Mutational analysis of a nanobody designed against a Hydrogenophaga Hpt domain-containing protein

Target sequence (Hpt domain-containing protein from Hydrogenophaga, possibly a single domain of it): MFDPSKLELLIGPAPDAQRHVLEKLVEELRAALPAMQQACQENQWQVVQNYAHKYRGTSAVVGASSCAEVLGLLEHAIIVSETQPVPQLLASLNEAIANFEHAVIVHLQTLGALNERPDNH

Starting nanobody (VHH) sequence: QVQLVETGGGLVQAGGSLRLSCAASGNTSGINVMGWYRQAPGKQRELVAAIILGFILLYADSVQGRFTISRDNAKNAVYLQMNSLTPEDTAVYFCNAAKTFPQFLQGGNGYWGQGTQVTVSS

The predicted pose of the binder on its target:
């Protein structure tokens, strides 16, 4: 899912900085998924592993825990040469990215509500 | 534990360009932030640019639009492309690295290299 305490540890509490990091990560994951899917279709397993390794670390540090978990399973499957589940793991990654994106929207709305002043002057 | 070496400084005319490089060696595990500080004579060291996780770019207002930070993860290197230089950019430029952005703002891992001198003549 999403652990906002990891994001705060990495970036600090500032809402604009958190928004920037989270939006960039969602953008990166959304771009990486079709590249991994194409590489999987072409049996380019080293390419899939390189993406999985990079974004597993990035996702874990930001607190995108479900994304990091699925990316870890992808990386492991390729390392042990058990690639039969990779297409299903990529489908699971797509779902994890969507769930993370939704959690980001909720988190940023919470930050916006806390920072807004209900003052009609 | 982590060693940072800056290169690429020099003398350049105003309006010119330079590209700085920073090579990291040692245990770079867990380094999530790299970037550049500069220090002009008689002034405090100031943040110039940072790159977080290899793709999130932050710049000081004074360099926004003129400087570009980038990172090569395979080489553990960070670069600063400096365009449209002015005499006010004259300083020693230092690379730094840290596990978190708040740590980076407090001086990273506490190690500063010798830096690389950038001199911009009018």

The site was a largely hydrophobic, helical surface comprising target residues L9, L10, I11, V21, K24, L25, E28 and T58. In the starting model, nanobody CDR3 residues T100, F101 and P102 lay along target L9 to I11, a stretch also reached by N32 of CDR1 and by I52 and L53 of CDR2. Nanobody F55 and I56, also in CDR2, covered the rest. Numbering is sequential along each chain and follows no antibody scheme. All structures and binding effects described here were computed, not measured. Each mutant was compared with the parent sequence, meaning the best design up to that point.

L53F came out far behind the starting sequence in the prediction. Nanobody L53 had rested against target L10 and T58, whereas the mutant could not be placed reliably on the target. Phenylalanine is also hydrophobic, so its larger, rigid ring may have been the obstacle.

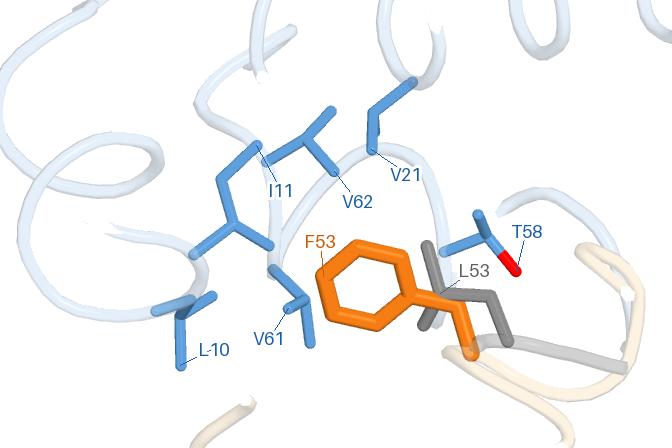
L53F is shown with the old side chain in gray, the new one in orange, and target residues including L10, T58 and V61 in blue. Throughout, dashed lines are the polar contacts of just the one model drawn; some don't hold up in repeat predictions, and the text doesn't count them.

F101L was predicted to bind more tightly and became the parent sequence. Both residues formed a backbone-to-backbone hydrogen bond with target L10 and lay against target I11. Leucine may have fitted this aliphatic surface better than an aromatic ring, although the unchanged contacts did not explain the gain.

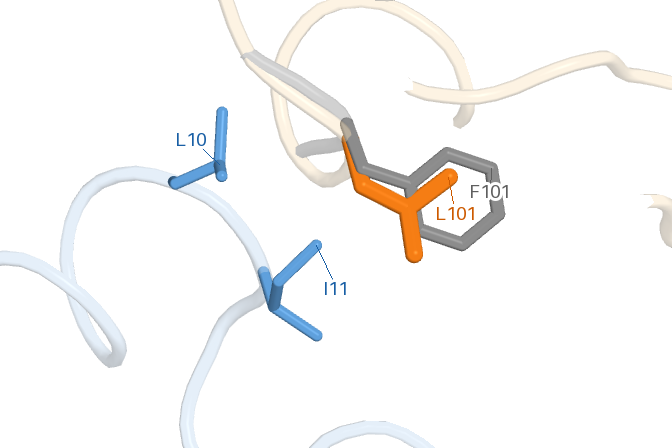
F101L is shown beside target L10 and I11.

The double mutant I56W/L57H was a poorer predicted binder. Nanobody I56 had contacted target H20, V21 and K24; tryptophan kept H20 and V21, lost K24, and reached I11 and A17. Nanobody L57 had only grazed target H20, and histidine made no persistent contact. The wider reach of tryptophan thus brought no net benefit in this pairing, though the two mutations could not be judged separately.

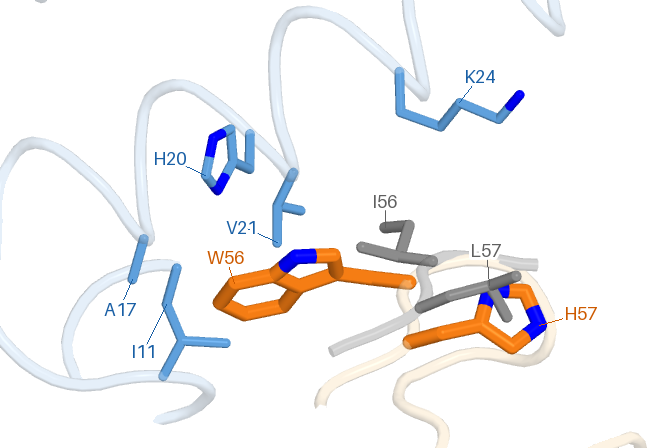
I56W/L57H is shown with target I11, A17, H20, V21 and K24.

L101I was predicted to diminish binding sharply. The parent's leucine had hydrogen-bonded through its backbone to target L10 and touched I11, but its isomer gave no dependable binding geometry. Isoleucine branches next to the backbone, unlike leucine or phenylalanine, and may have crowded that hydrogen bond.

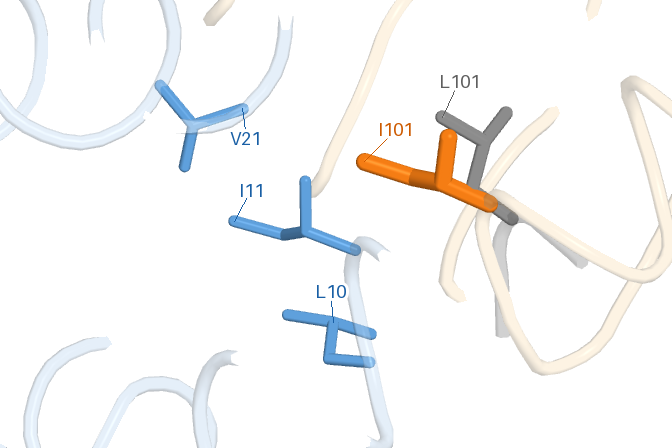
L101I is shown near target L10, I11 and V21.

F55I/P102A also fell far behind in the prediction. Nanobody F55 had spanned target K24, L25, E28 and T58, and nanobody P102 had touched target I11. No convincing complex emerged for the mutant. Loss of the broad aromatic face, loss of proline's restraint on CDR3, or both could have been responsible.

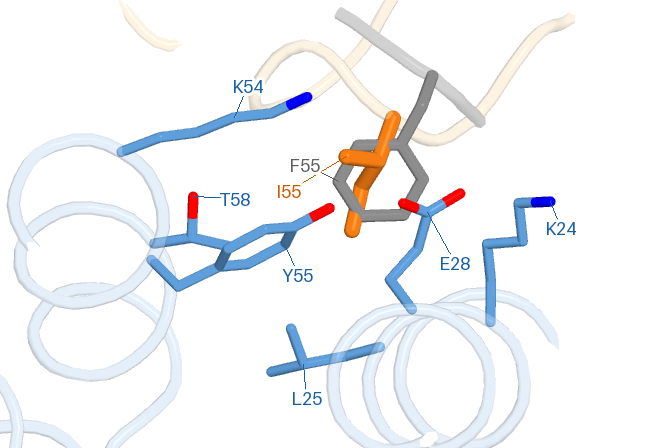
F55I is shown with target residues including K24, L25, E28 and T58.

I56Q was predicted to bind much more weakly. Isoleucine had sat against target H20, V21 and K24, and with glutamine the nanobody's placement became uncertain. A polar amide was probably a poor match for the valine and the hydrocarbon portion of the lysine side chain.

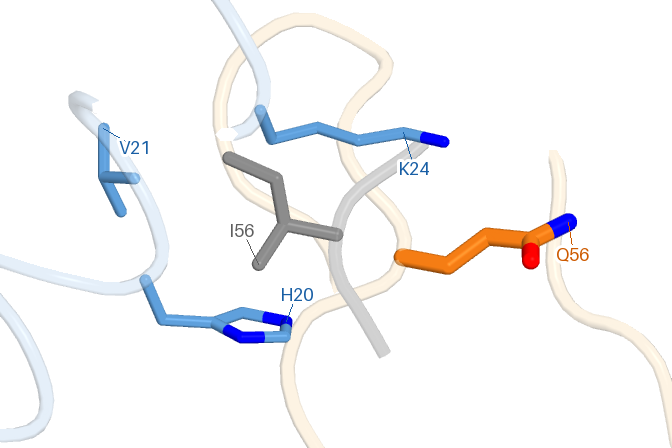
I56Q is shown beside target H20, V21 and K24.

F104Y, in CDR3, came out ahead in the prediction and joined F101L in the parent sequence. Neither residue at this position touched the target consistently, but contacts shifted elsewhere. Nanobody I52, L58 and T100 gained contacts with target L10, H20 and L9, respectively, while nanobody N32, I56 and P102 lost theirs with target L10, H20 and I11. The added hydroxyl may have acted indirectly, through the conformation of the loop.

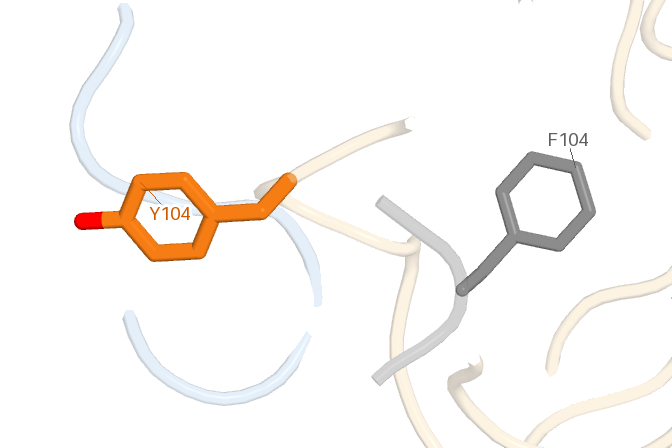
F104Y is shown with the earlier nanobody overlaid on the new pose and no target residue near enough to draw.

I52W was a far poorer predicted binder. Nanobody I52 had nestled against target L10 and I11, and the tryptophan mutant had no well-defined position on the target. The space beside these residues was probably too small for an indole ring.

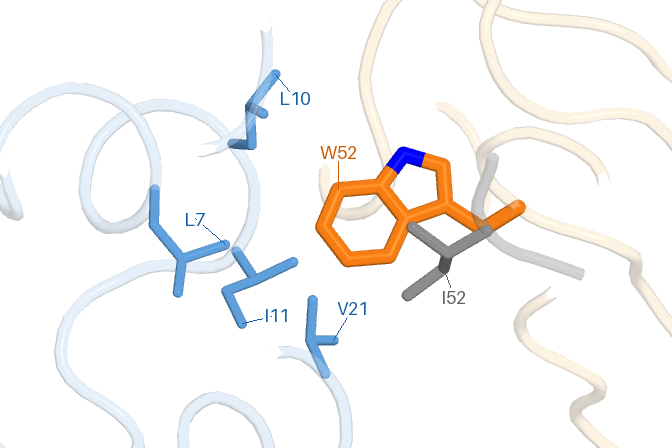
I52W is shown among target L7, L10, I11 and V21.

T100N/L105G was predicted to boost binding, and both mutations were carried into the parent sequence. Asparagine contacted target L9 and L10 as threonine had, while neither leucine nor glycine at nanobody position 105 made lasting contact. These contacts did not account for the improvement. It could have come from the amide at position 100, from greater loop freedom at 105, or from both.

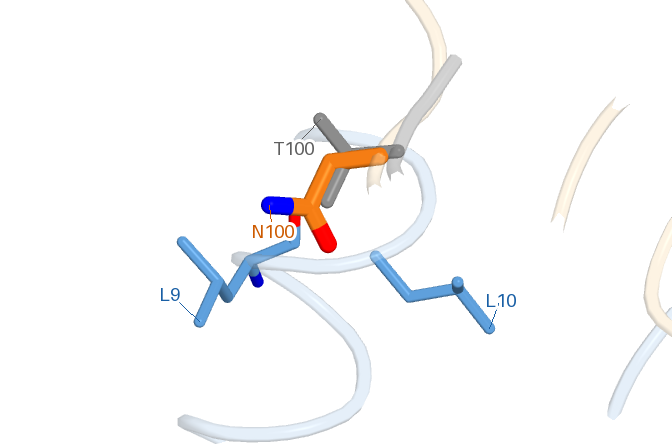
T100N is shown beside target L9 and L10.

With N100D, predicted binding became much weaker. Aspartate kept the contact with target L10 but lost L9. Nanobody Q103 also lost the hydrogen bond it made to the backbone of target I11 in the parent, although nanobody Y104 gained a contact with that residue. Because aspartate and asparagine are nearly the same size, the likely cause was a negative charge placed beside leucines.

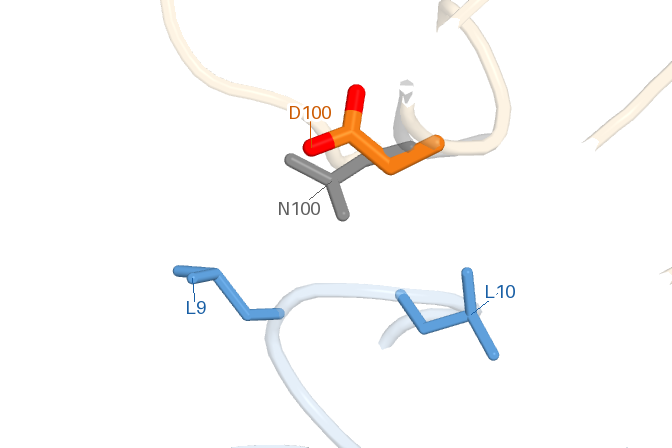
N100D is shown with target L9 and L10.

The prediction put L58T/N100L far behind the parent sequence. Nanobody L58 had leaned on target A17 and H20, and N100 on target L9 and L10, but the mutant yielded no trustworthy arrangement. Threonine offered less hydrophobic surface at one position and leucine removed a polar group at the other; either could have mattered.

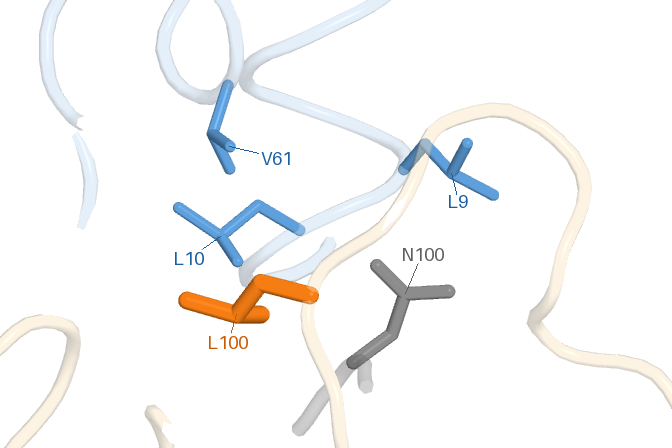
N100L is shown near target L9, L10 and V61, with the mutant overlaid on the earlier design's pose.

I56L was predicted to bind far more weakly. Leucine retained isoleucine's contacts with target V21 and K24, yet the hydrogen bond from nanobody Q103 to the target I11 backbone disappeared. The local contacts did not explain so large an effect. Together with the earlier substitutions here, the result suggested that isoleucine's particular shape helped to seat the nanobody.

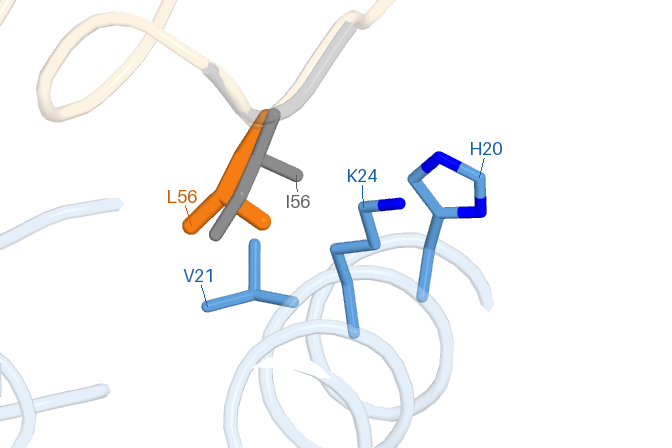
I56L is shown with target H20, V21 and K24.

L58K came out behind in the prediction. Whereas leucine had contacted target A17 and H20, lysine only brushed A17. New contacts from nanobody L53 to target L10 and from nanobody F55 to target L25 did not compensate. A flexible, charged side chain apparently covered this patch less well than leucine.

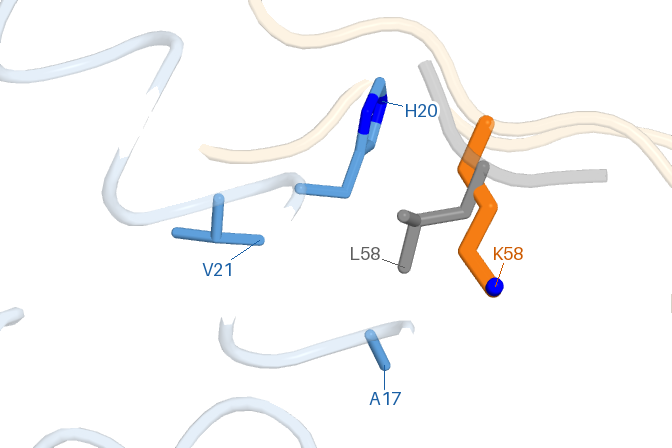
L58K is shown near target A17, H20 and V21.

V33K, in CDR1, was a much poorer predicted binder. Valine had made only glancing contact with target L10, yet the mutant could not be positioned with confidence. Lysine may have brought charge too close to the hydrophobic site, or disturbed the neighbouring nanobody loops.

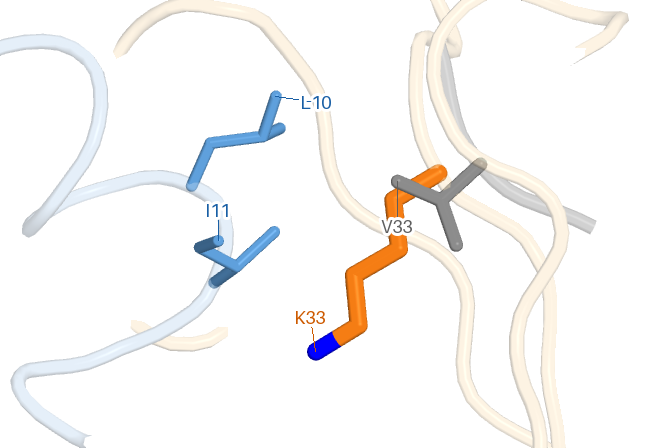
V33K is shown beside target L10 and I11.

N100S/L101F, which restored the original residue at position 101, was predicted to diminish binding. Serine touched target L10 but no longer L9, while phenylalanine preserved the backbone hydrogen bond to L10 and the contact with I11. Elsewhere, nanobody I52 lost target I11 and nanobody L58 lost target H20. The decline agreed with the earlier preference for leucine at 101, but the shorter serine could also have contributed.

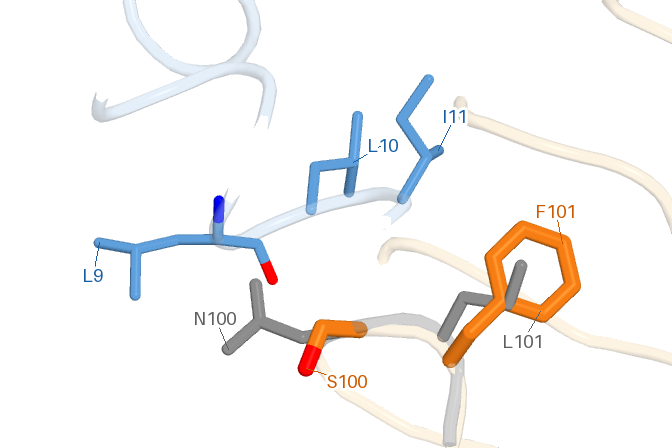
N100S/L101F is shown with target L9, L10 and I11.

F55N/N100E trailed the parent sequence by a wide margin in the prediction. In the parent, nanobody F55 contacted target E28 and N100 contacted target L9 and L10; the mutant had no reliably modelled interface. The pair removed the aromatic ring at 55 and introduced a negative charge at 100. Both kinds of change had accompanied earlier losses, but their shares here were unresolved.

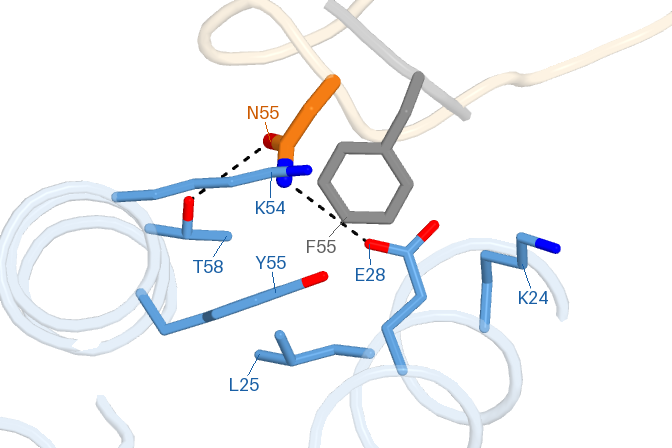
F55N is shown with target residues including K24, L25, E28 and T58.

L53F/L101P was predicted to bind much more weakly and gave no credible complex. Nanobody L53 had touched target T58 and V61, while L101 had supplied the backbone hydrogen bond to target L10 and a contact with I11. L53F alone had been strongly unfavorable in the starting sequence. Proline, which restricts the backbone and lacks an amide hydrogen, may also have disrupted the pairing with target L10, but it was not tested alone.

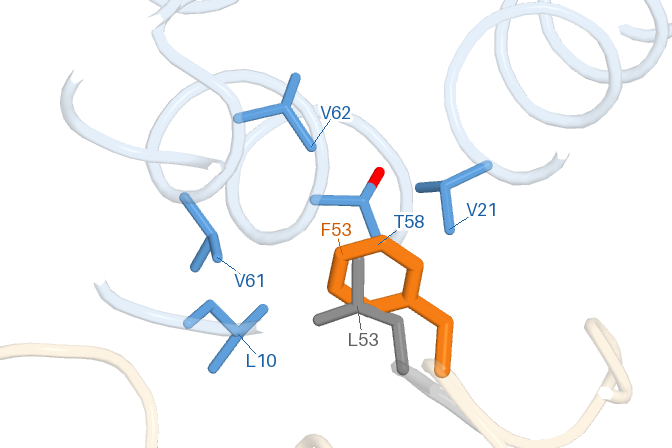
L53F is shown among target L10, V21, T58, V61 and V62.

The best design overall carried T100N/F101L/F104Y/L105G and had this sequence: QVQLVETGGGLVQAGGSLRLSCAASGNTSGINVMGWYRQAPGKQRELVAAIILGFILLYADSVQGRFTISRDNAKNAVYLQMNSLTPEDTAVYFCNAAKNLPQYGQGGNGYWGQGTQVTVSS

It was a far better predicted binder than the starting nanobody, and its interface was modelled with moderate confidence. All of its mutations lay in CDR3.

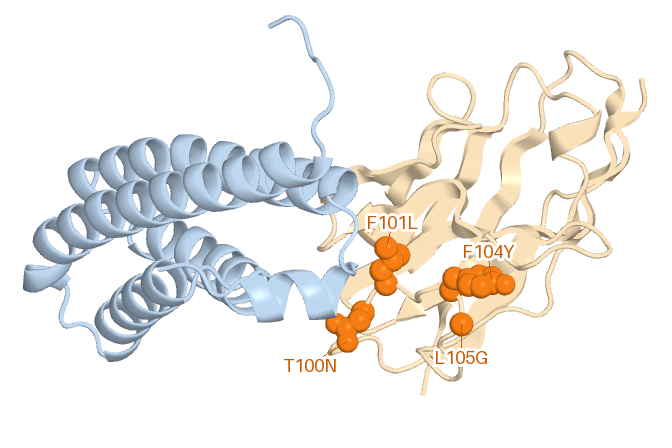
The final complex is shown with the target in pale blue, the nanobody in pale orange, and side chains that differ from the start as orange spheres.

Overall, the predictions favored a binder that engaged target L9 to I11 through both nonpolar contact and hydrogen bonds to the backbone. Nanobody position 101 paired with the backbone of target L10 and did best as leucine, while nanobody Q103 hydrogen-bonded to the backbone of target I11. At position 100, the favored design had a neutral, polar asparagine that reached both target leucines. Away from direct contact, tyrosine was preferred to phenylalanine at 104, and glycine at 105 was favored in combination with N100.

In CDR2, the predictions favored keeping the original hydrophobic side chains: aliphatic I52 against target L10 and I11, L53 against target T58 and V61, I56 against target V21 and K24, and L58 against target A17 and H20, with aromatic F55 beside target E28. The evidence for F55 came only from double mutants. The changes to avoid in the nanobody, according to the predictions, were bulky rings at 52 and 53, a polar amide at 56, lysine at 33 or 58, and negative charge at 100. Even exchanging leucine and isoleucine at 56 or 101 was strongly disfavored, suggesting that this surface selected for side-chain shape as well as hydrophobicity.